# Antibody design against an Acidianus oxidoreductase

The target is an oxidoreductase from Acidianus, possibly a single domain of it: MELIITLEGSSENPNIKIGDQTITAKEAYNKGPLYAFYISIPHCILMITNEILNRENKAFDFKIVAKYKLKEDIAYFGNFVIDHIDIDIISNYDSEYLKNLIEIIKSQCPIYLSLSDKININYSST

The starting antibody Fv, numbered sequentially along its heavy (H:) and light (L:) chains: VH: EVKLLESGGGLVKPGGSLKLSCTASGITLSKYYLSWVRQIPEKRLEWVASIYPDGTIDYPDSVAGRFTISRDNVRNILYLQMSSLRSEDTALYYCARNSSFQYWGQGTLVTVSS VL: DIVMTQAAFSNPVTLGTSASISCRSTKSLVDLLGATFLYWYLQKPGQSPQLLIYQLLFLNSGVPNRFSSSGSGTDFTLRISRVEAEDVGVYYCAQLFELPLTFGGGTKLEIK

Modelled complex:
Amino acid sequence: MELIITLEGSSENPNIKIGDQTITAKEAYNKGPLYAFYISIPHCILMITNEILNRENKAFDFKIVAKYKLKEDIAYFGNFVIDHIDIDIISNYDSEYLKNLIEIIKSQCPIYLSLSDKININYSST
Amino acid sequence: EVKLLESGGGLVKPGGSLKLSCTASGITLSKYYLSWVRQIPEKRLEWVASIYPDGTIDYPDSVAGRFTISRDNVRNILYLQMSSLRSEDTALYYCARNSSFQYWGQGTLVTVSS
Amino acid sequence: DIVMTQAAFSNPVTLGTSASISCRSTKSLVDLLGATFLYWYLQKPGQSPQLLIYQLLFLNSGVPNRFSSSGSGTDFTLRISRVEAEDVGVYYCAQLFELPLTFGGGTKLEIK
């Protein structure tokens, strides 16, 4: 089982595609602790990405797709366990730049540093 | 691959009894939330019993006191003992696994008729 | 008891176009943490039900991402983009929020 979330637009208040709807990050955080958990991981990565590009005087034009994969065979009703989280950072920067950017994110993002065994970060150059 | 197989269905008169079995390959049933769900042919689905890993059991009022869900952990078999059967209990009976009914068997048909 | 309501038939759709299936509950299915205990199942002709959507937002393994759902606490929609012939069947919504667990009456998807 998986949940797919897409973040795009501004880094501070991106548009979030979740299920069959699009809402802002601010609206998503108001939906309760589970939405806050789902949004905060890719949102933190998006904000760190914006900071890195600002330091380099580069344009910020990024989209993040986060896939939350659940462990199957949950023993108790209503519970779930996240097996891993796949993050794809999508941009028109070239592959060598994006590969280097991901290494910087992995060294500086507190969410990644805290949860690295569960988070896989990849890129797609368009 | 998880495979669930129901058996024990058949024709029975009102007031009669049947015991349904569900076997599973590739899993230990006592580790999972397990349910019986029935379907009136070409119609609605109805939940009829559940058992938790800790042995907690739930039934709807429509079958409470007449149906008993149980589990044989040595043989790895889930059961549904049905008694005081009524014509409205006629349905295809599925066993289902986990808290979302993610895995379903193929069903065993119970017909209650004079 | 929470009653789940669906129309018996969807509007017939042309292959490759979108379809929507609606479901309503008599009570909110949203818990204190924000999870929505709404589930979607597909029963193809001659088959057992199969889980499509877990807790409103999660796709079951092997379900294509052209399936999605949304909803409020009581009004829910399953959307199928680019409908394919293998999508034919009866779609059930269910609430697994409180006992007794209850299903909608099913909506038959029809192809023109």

Structures and outcomes alike are computed rather than measured, with each effect judged by comparing predicted interfaces.

## L:L57Y

What happens when tyrosine replaces this CDR-L2 leucine?

Prediction: The mutant outperforms the starting design in silico and becomes the running best.

The leucine rests against target L3, I18 and Y35. Tyrosine keeps that company, reaches G19 and hydrogen-bonds to K31. A larger ring with a polar tip seems to suit a hydrophobic patch with a polar rim. Elsewhere, H:R97 loses its salt bridge to target D73, while H:Y33 gains a backbone hydrogen bond with I74.

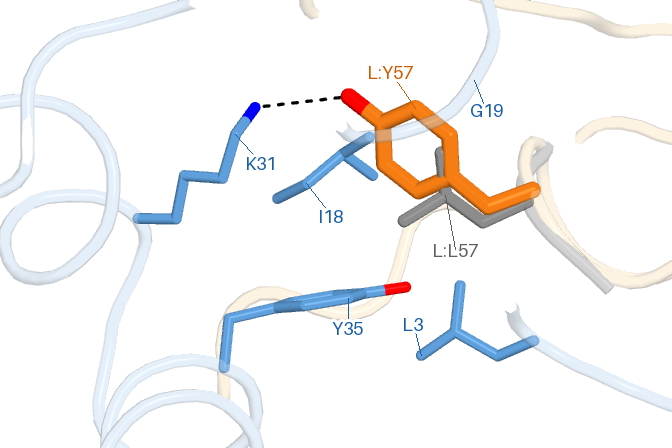
L:L57Y beside target L3, I18, G19, K31 and Y35, with the old side chain gray, the new one orange and the target's residues blue. Each close-up shows one of several predicted models, with close polar atoms joined by dashes; the text goes by what most predictions agree on, which may be fewer bonds.

## L:G34I and L:L59V

How does the design take isoleucine in CDR-L1 together with valine in CDR-L2?

Prediction: Predicted affinity falls sharply, and the running best stands.

L:G34 only grazes target K31 and Y35. With isoleucine there, the antibody shifts and this position meets Y76 and N79 instead. L:V59 lacks the backbone hydrogen bond that leucine makes with target E2. Added bulk at the glycine may force the move, but this pair cannot separate the changes.

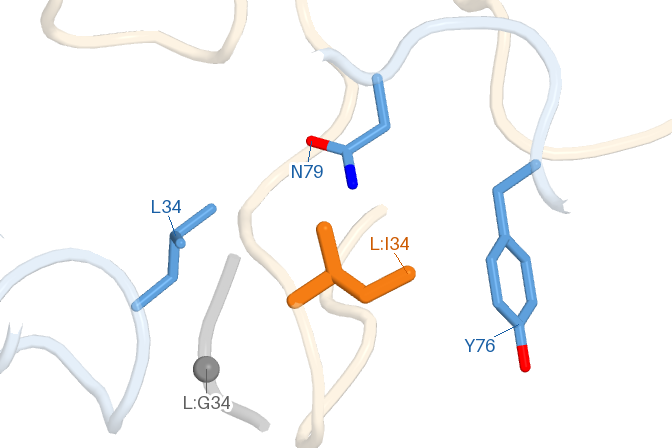
L:G34I with target L34, Y76 and N79, the old binder overlaid on the new pose.

## H:Y32R

Does it matter if this CDR-H1 tyrosine becomes arginine?

Prediction: Predicted affinity holds steady, so the running best is unchanged.

Both side chains lean on target I74. Arginine's long aliphatic stem can probably stand in for the ring, suggesting that this contact needs no aromatic residue.

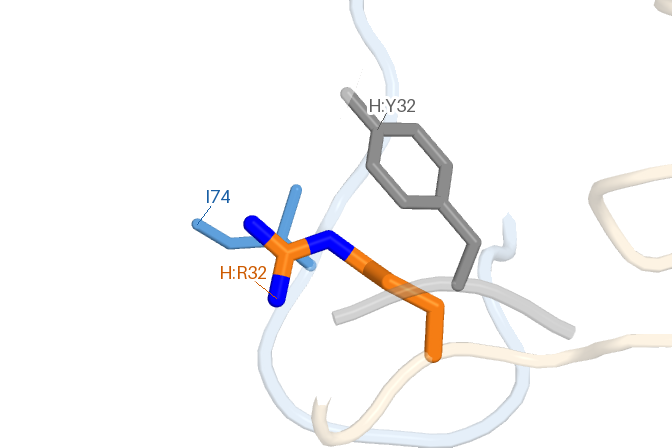
H:Y32R next to target I74.

## L:Y54N

What does asparagine do in place of the framework tyrosine just before CDR-L2?

Prediction: The mutant performs about as well as the running best in silico and is not kept.

Tyrosine touches target M1 and hydrogen-bonds to the backbone of N79. Asparagine retains only the M1 contact, so the ring and its hydrogen bond both look dispensable.

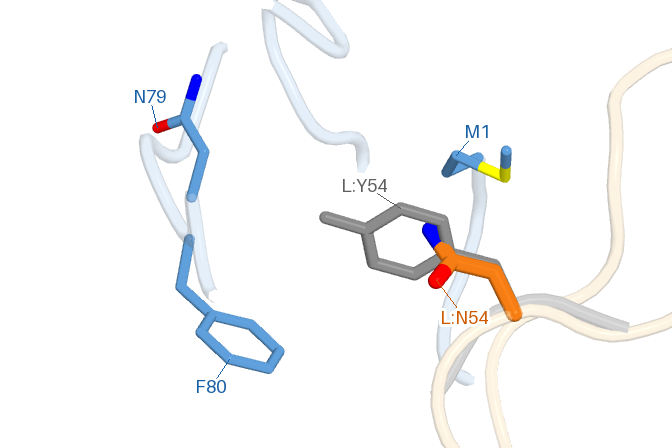
L:Y54N with target M1, N79 and F80.

## L:G34Y

How does tyrosine fare in place of the CDR-L1 glycine?

Prediction: This mutant is predicted to bind far more weakly than the running best and is dropped.

Glycine sits at the fringe of target K31 and Y35. With tyrosine, the complex cannot be placed reliably, so there are no new contacts to read. This change alone is enough to do the damage, perhaps because the loop needs glycine's small size or its unusual backbone freedom.

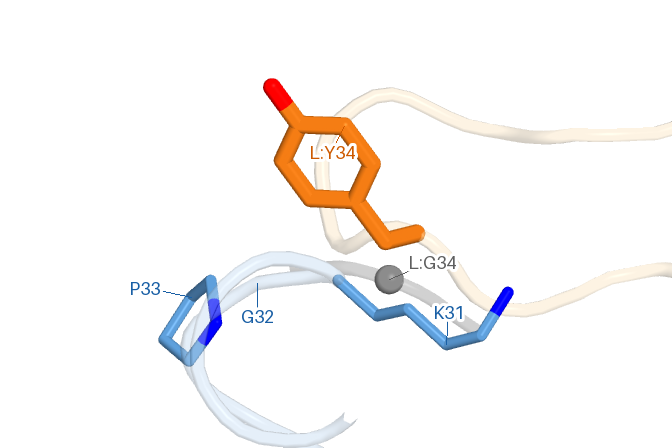
L:G34Y near target K31, G32 and P33.

## H:P53E and H:S99N

What follows from glutamate in CDR-H2 plus asparagine in CDR-H3?

Prediction: There is no clear shift in predicted affinity, and the running best stays.

H:P53 lies against target A75, which glutamate merely brushes. H:S99 contacts target Y76 and F77 and hydrogen-bonds to the backbone of D73 and Y76, while asparagine keeps only F77. Meanwhile L:Y54 picks up target L70 and F80, which may offset those losses.

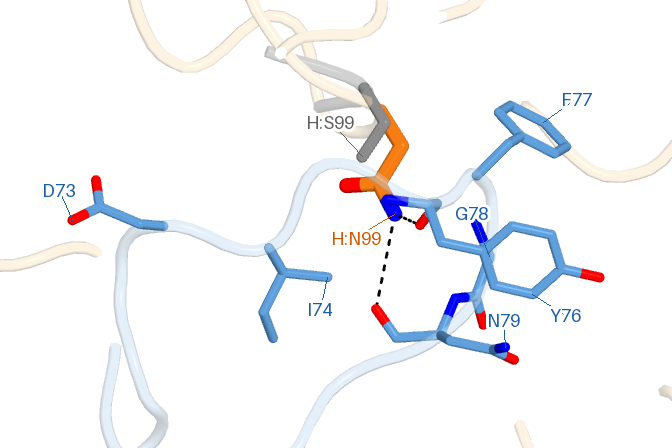
H:S99N alongside target D73, I74, Y76, F77, G78 and N79.

## L:G34I and L:F37I

What if isoleucine goes into both of these CDR-L1 positions?

Prediction: The mutant underperforms the running best by a wide margin in silico and is set aside.

In the running best, L:F37 covers target F77 and G78, and L:G34 skims K31 and Y35. The mutant yields no trustworthy arrangement of the complex. Losing the ring may contribute, but every mutant that replaces L:G34 fares badly, making that change the likelier cause.

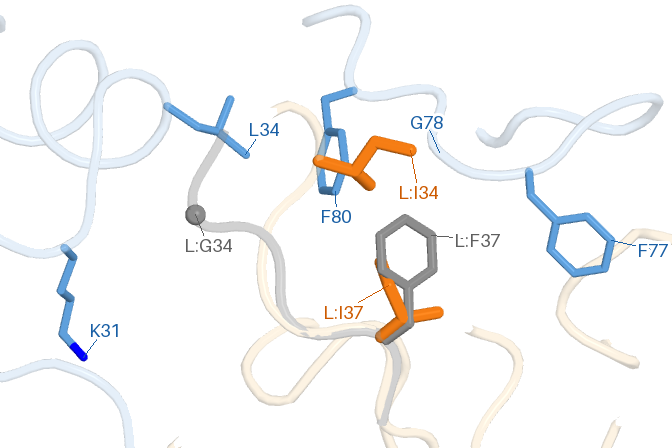
L:G34I and L:F37I, overlaid on the earlier design's pose, with target K31, L34, F77, G78 and F80.

## L:Y54S

What does serine do in place of the framework tyrosine?

Prediction: The mutant is predicted to bind more tightly, and it joins L:L57Y in the new running best.

Like asparagine, serine keeps target M1 and gives up the hydrogen bond to N79. Here, though, L:S61 gains a hydrogen bond to the M1 backbone, and L:S69 pairs backbone to backbone with target D20. A very small side chain may let the light chain settle better, although the local contacts do not explain serine's edge over asparagine.

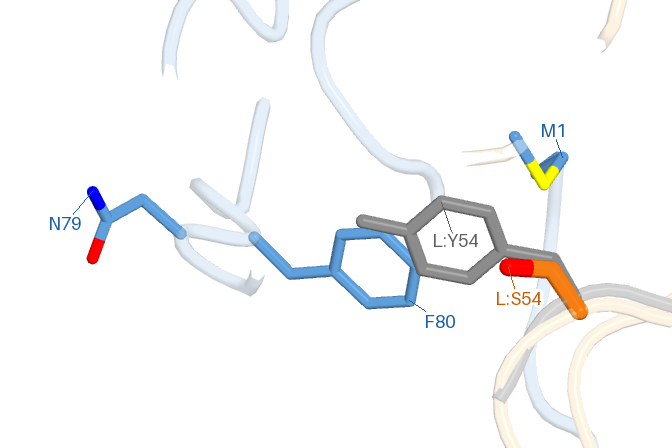
L:Y54S with target M1, N79 and F80.

## H:K31Q and L:L32F

How do glutamine in CDR-H1 and phenylalanine in CDR-L1 work together?

Prediction: In silico the mutant is level with the running best, and neither change is kept.

H:K31 just reaches target A75, and glutamine is similarly marginal near I74. L:L32 brushes target P33, while phenylalanine finds no lasting partner. Both positions seem too peripheral for these swaps to matter.

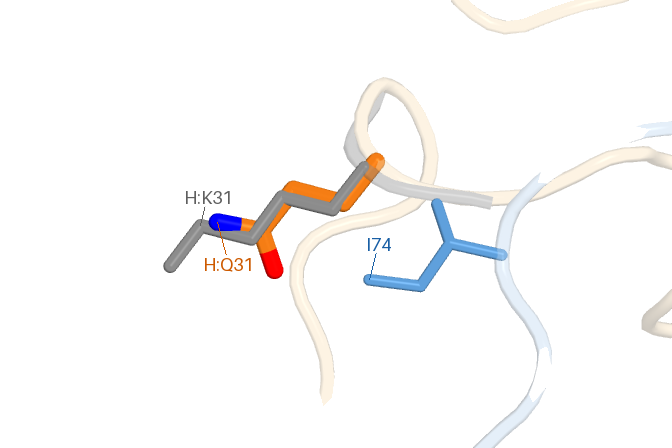
H:K31Q near target I74.

## L:F97W

What is the effect of a larger aromatic ring in CDR-L3?

Prediction: Predicted affinity stays about where it is, as does the running best.

Neither phenylalanine nor tryptophan engages the target consistently, so the extra surface probably goes unused. Neighboring L:L96 loses touch with target F77, and L:Q55 gains a hydrogen bond to the G78 backbone.

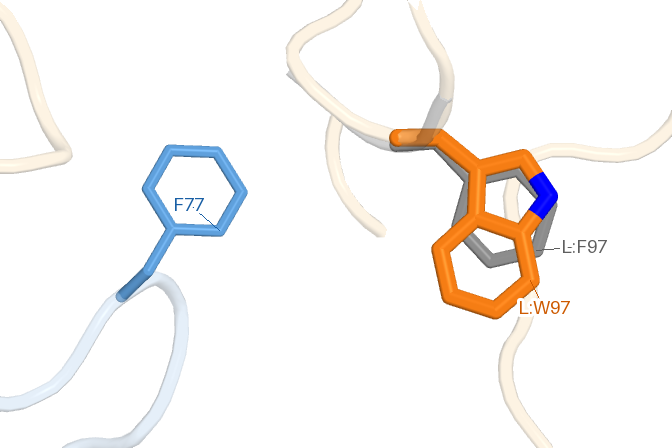
L:F97W and target F77.

## L:Y57L

With L:S54 in place, what happens if position 57 returns to leucine?

Prediction: Predicted affinity falls, so the tyrosine stays.

L:Y57 now hydrogen-bonds to target Q21 as well as K31. Leucine preserves the contacts with L3, I18 and Y35 but loses G19 and the hydrogen bonds. It apparently covers the hydrophobic patch without reaching the rim.

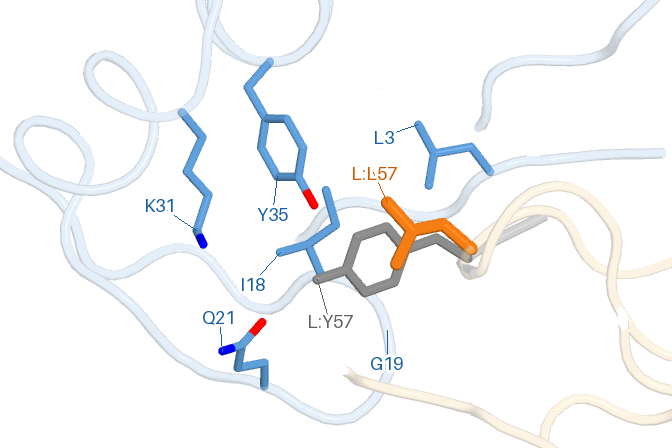
L:Y57L among target L3, I18, G19, Q21, K31 and Y35.

## L:Y57D

How does aspartate do at the same CDR-L2 position?

Prediction: It underperforms the running best in silico and is not adopted.

Aspartate touches target I18 and Y35 and hydrogen-bonds to the latter, but tyrosine's links to L3, G19, Q21 and K31 are gone. A short, charged side chain is probably a poor cover for this hydrophobic surface, even with a hydrogen bond of its own.

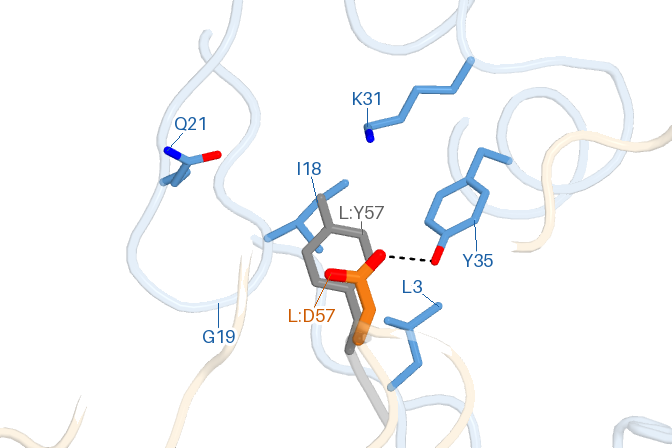
L:Y57D among target L3, I18, G19, Q21, K31 and Y35.

## L:Y57L and L:F58M

What if leucine and methionine replace the adjacent CDR-L2 aromatics?

Prediction: The pair is predicted to bind more weakly, leaving the running best in place.

Of tyrosine's partners, leucine holds only target I18 and Y35. Methionine keeps phenylalanine's contacts with target L70 and F80 but drops E2, L3 and Y38. Since L:Y57L already underperforms alone, methionine cannot be singled out for blame.

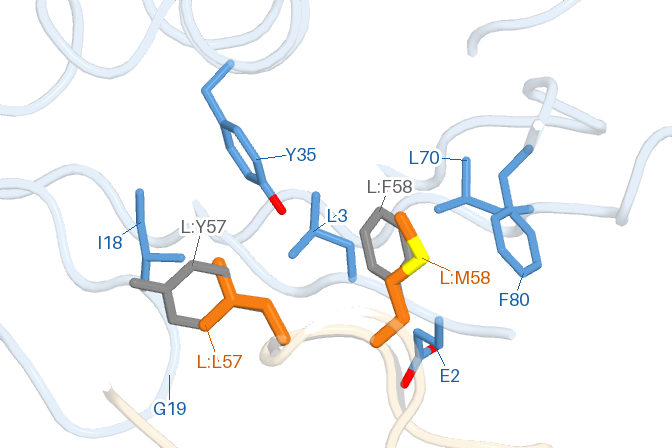
L:Y57L and L:F58M with target E2, L3, I18, G19, Y35, L70 and F80.

## L:F58I and L:L96G

What comes of isoleucine in CDR-L2 combined with glycine in CDR-L3?

Prediction: Predicted affinity rises, and both changes enter the running best.

Isoleucine stays on target L70 and F80 and trades E2, L3 and Y38 for M1. Glycine all but abandons leucine's contact with target F77. Elsewhere, H:S99 gains hydrogen bonds to target E72 and H:Y33 recovers its backbone bond with I74, though L:Y57 lets go of K31. The smaller side chains may let the heavy chain seat better, but neither change can be credited alone.

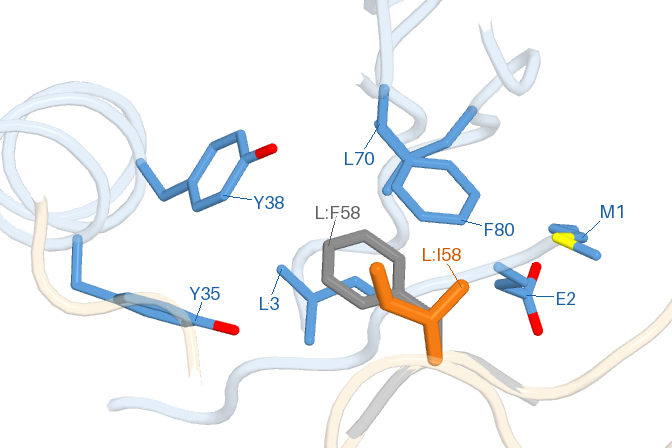
L:F58I with target M1, E2, L3, Y35, Y38, L70 and F80.

## H:Q102K and L:Y57N

How does the design respond to lysine in CDR-H3 and asparagine in CDR-L2?

Prediction: The mutant underperforms the running best in silico, and neither change is carried forward.

Lysine touches target M1 just as glutamine does. Asparagine stays by target I18 and hydrogen-bonds to Y35, but loses tyrosine's hold on L3, G19 and Q21. That loss is the likelier cause, in line with the other replacements of L:Y57, though it is not isolated here.

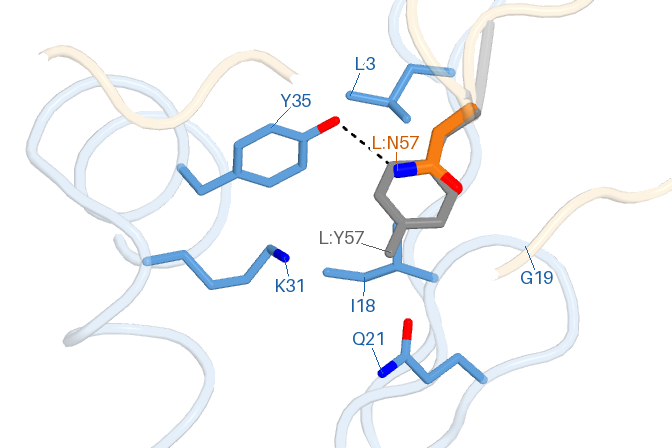
L:Y57N among target L3, I18, G19, Q21, K31 and Y35.

## The final design

The best design overall carries L:Y54S, L:L57Y, L:F58I and L:L96G. It is predicted to bind far more tightly than the start, with a confidently modelled interface.

Final sequence: VH: EVKLLESGGGLVKPGGSLKLSCTASGITLSKYYLSWVRQIPEKRLEWVASIYPDGTIDYPDSVAGRFTISRDNVRNILYLQMSSLRSEDTALYYCARNSSFQYWGQGTLVTVSS VL: DIVMTQAAFSNPVTLGTSASISCRSTKSLVDLLGATFLYWYLQKPGQSPQLLISQLYILNSGVPNRFSSSGSGTDFTLRISRVEAEDVGVYYCAQGFELPLTFGGGTKLEIK

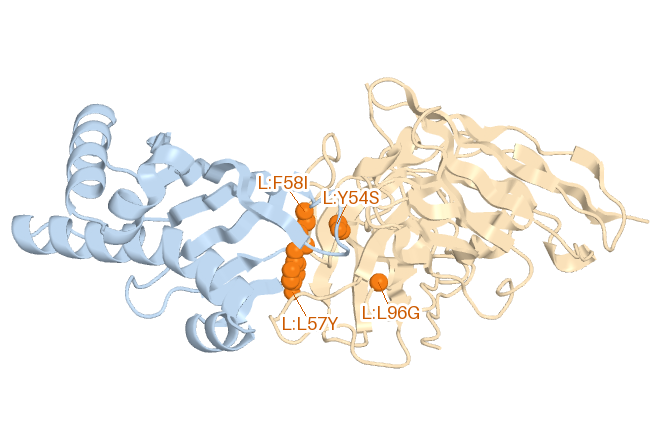
The whole final complex, with the target pale blue, the binder pale orange and side chains that differ from the start as orange spheres.

## What this target wants from a binder

The predictions favor an interface anchored by CDR-L2. The clearest preference is tyrosine at L:57, with its ring over target L3, I18 and Y35 and a hydrogen bond to Q21. Beside it, they favor serine at L:54 and accept hydrophobic isoleucine at L:58 against target M1, L70 and F80, though its gain appears only together with L:L96G.

Other contacts in the final model are less thoroughly tested. Aromatic H:Y33, H:Y52 and L:F37 gather around target F77, small polar H:S99 and H:S100 hydrogen-bond to E72, and framework L:R79 forms a salt bridge with D20. The backbones of L:L33, L:L59 and L:S69 pair with target L34, E2 and D20, respectively.

Above all, the predictions favor keeping glycine at L:34 and avoiding bulky residues there. They also argue against shorter side chains at L:57, whether hydrophobic, polar or charged, and show no reward for the swaps tried at peripheral H:31, L:32 and L:97.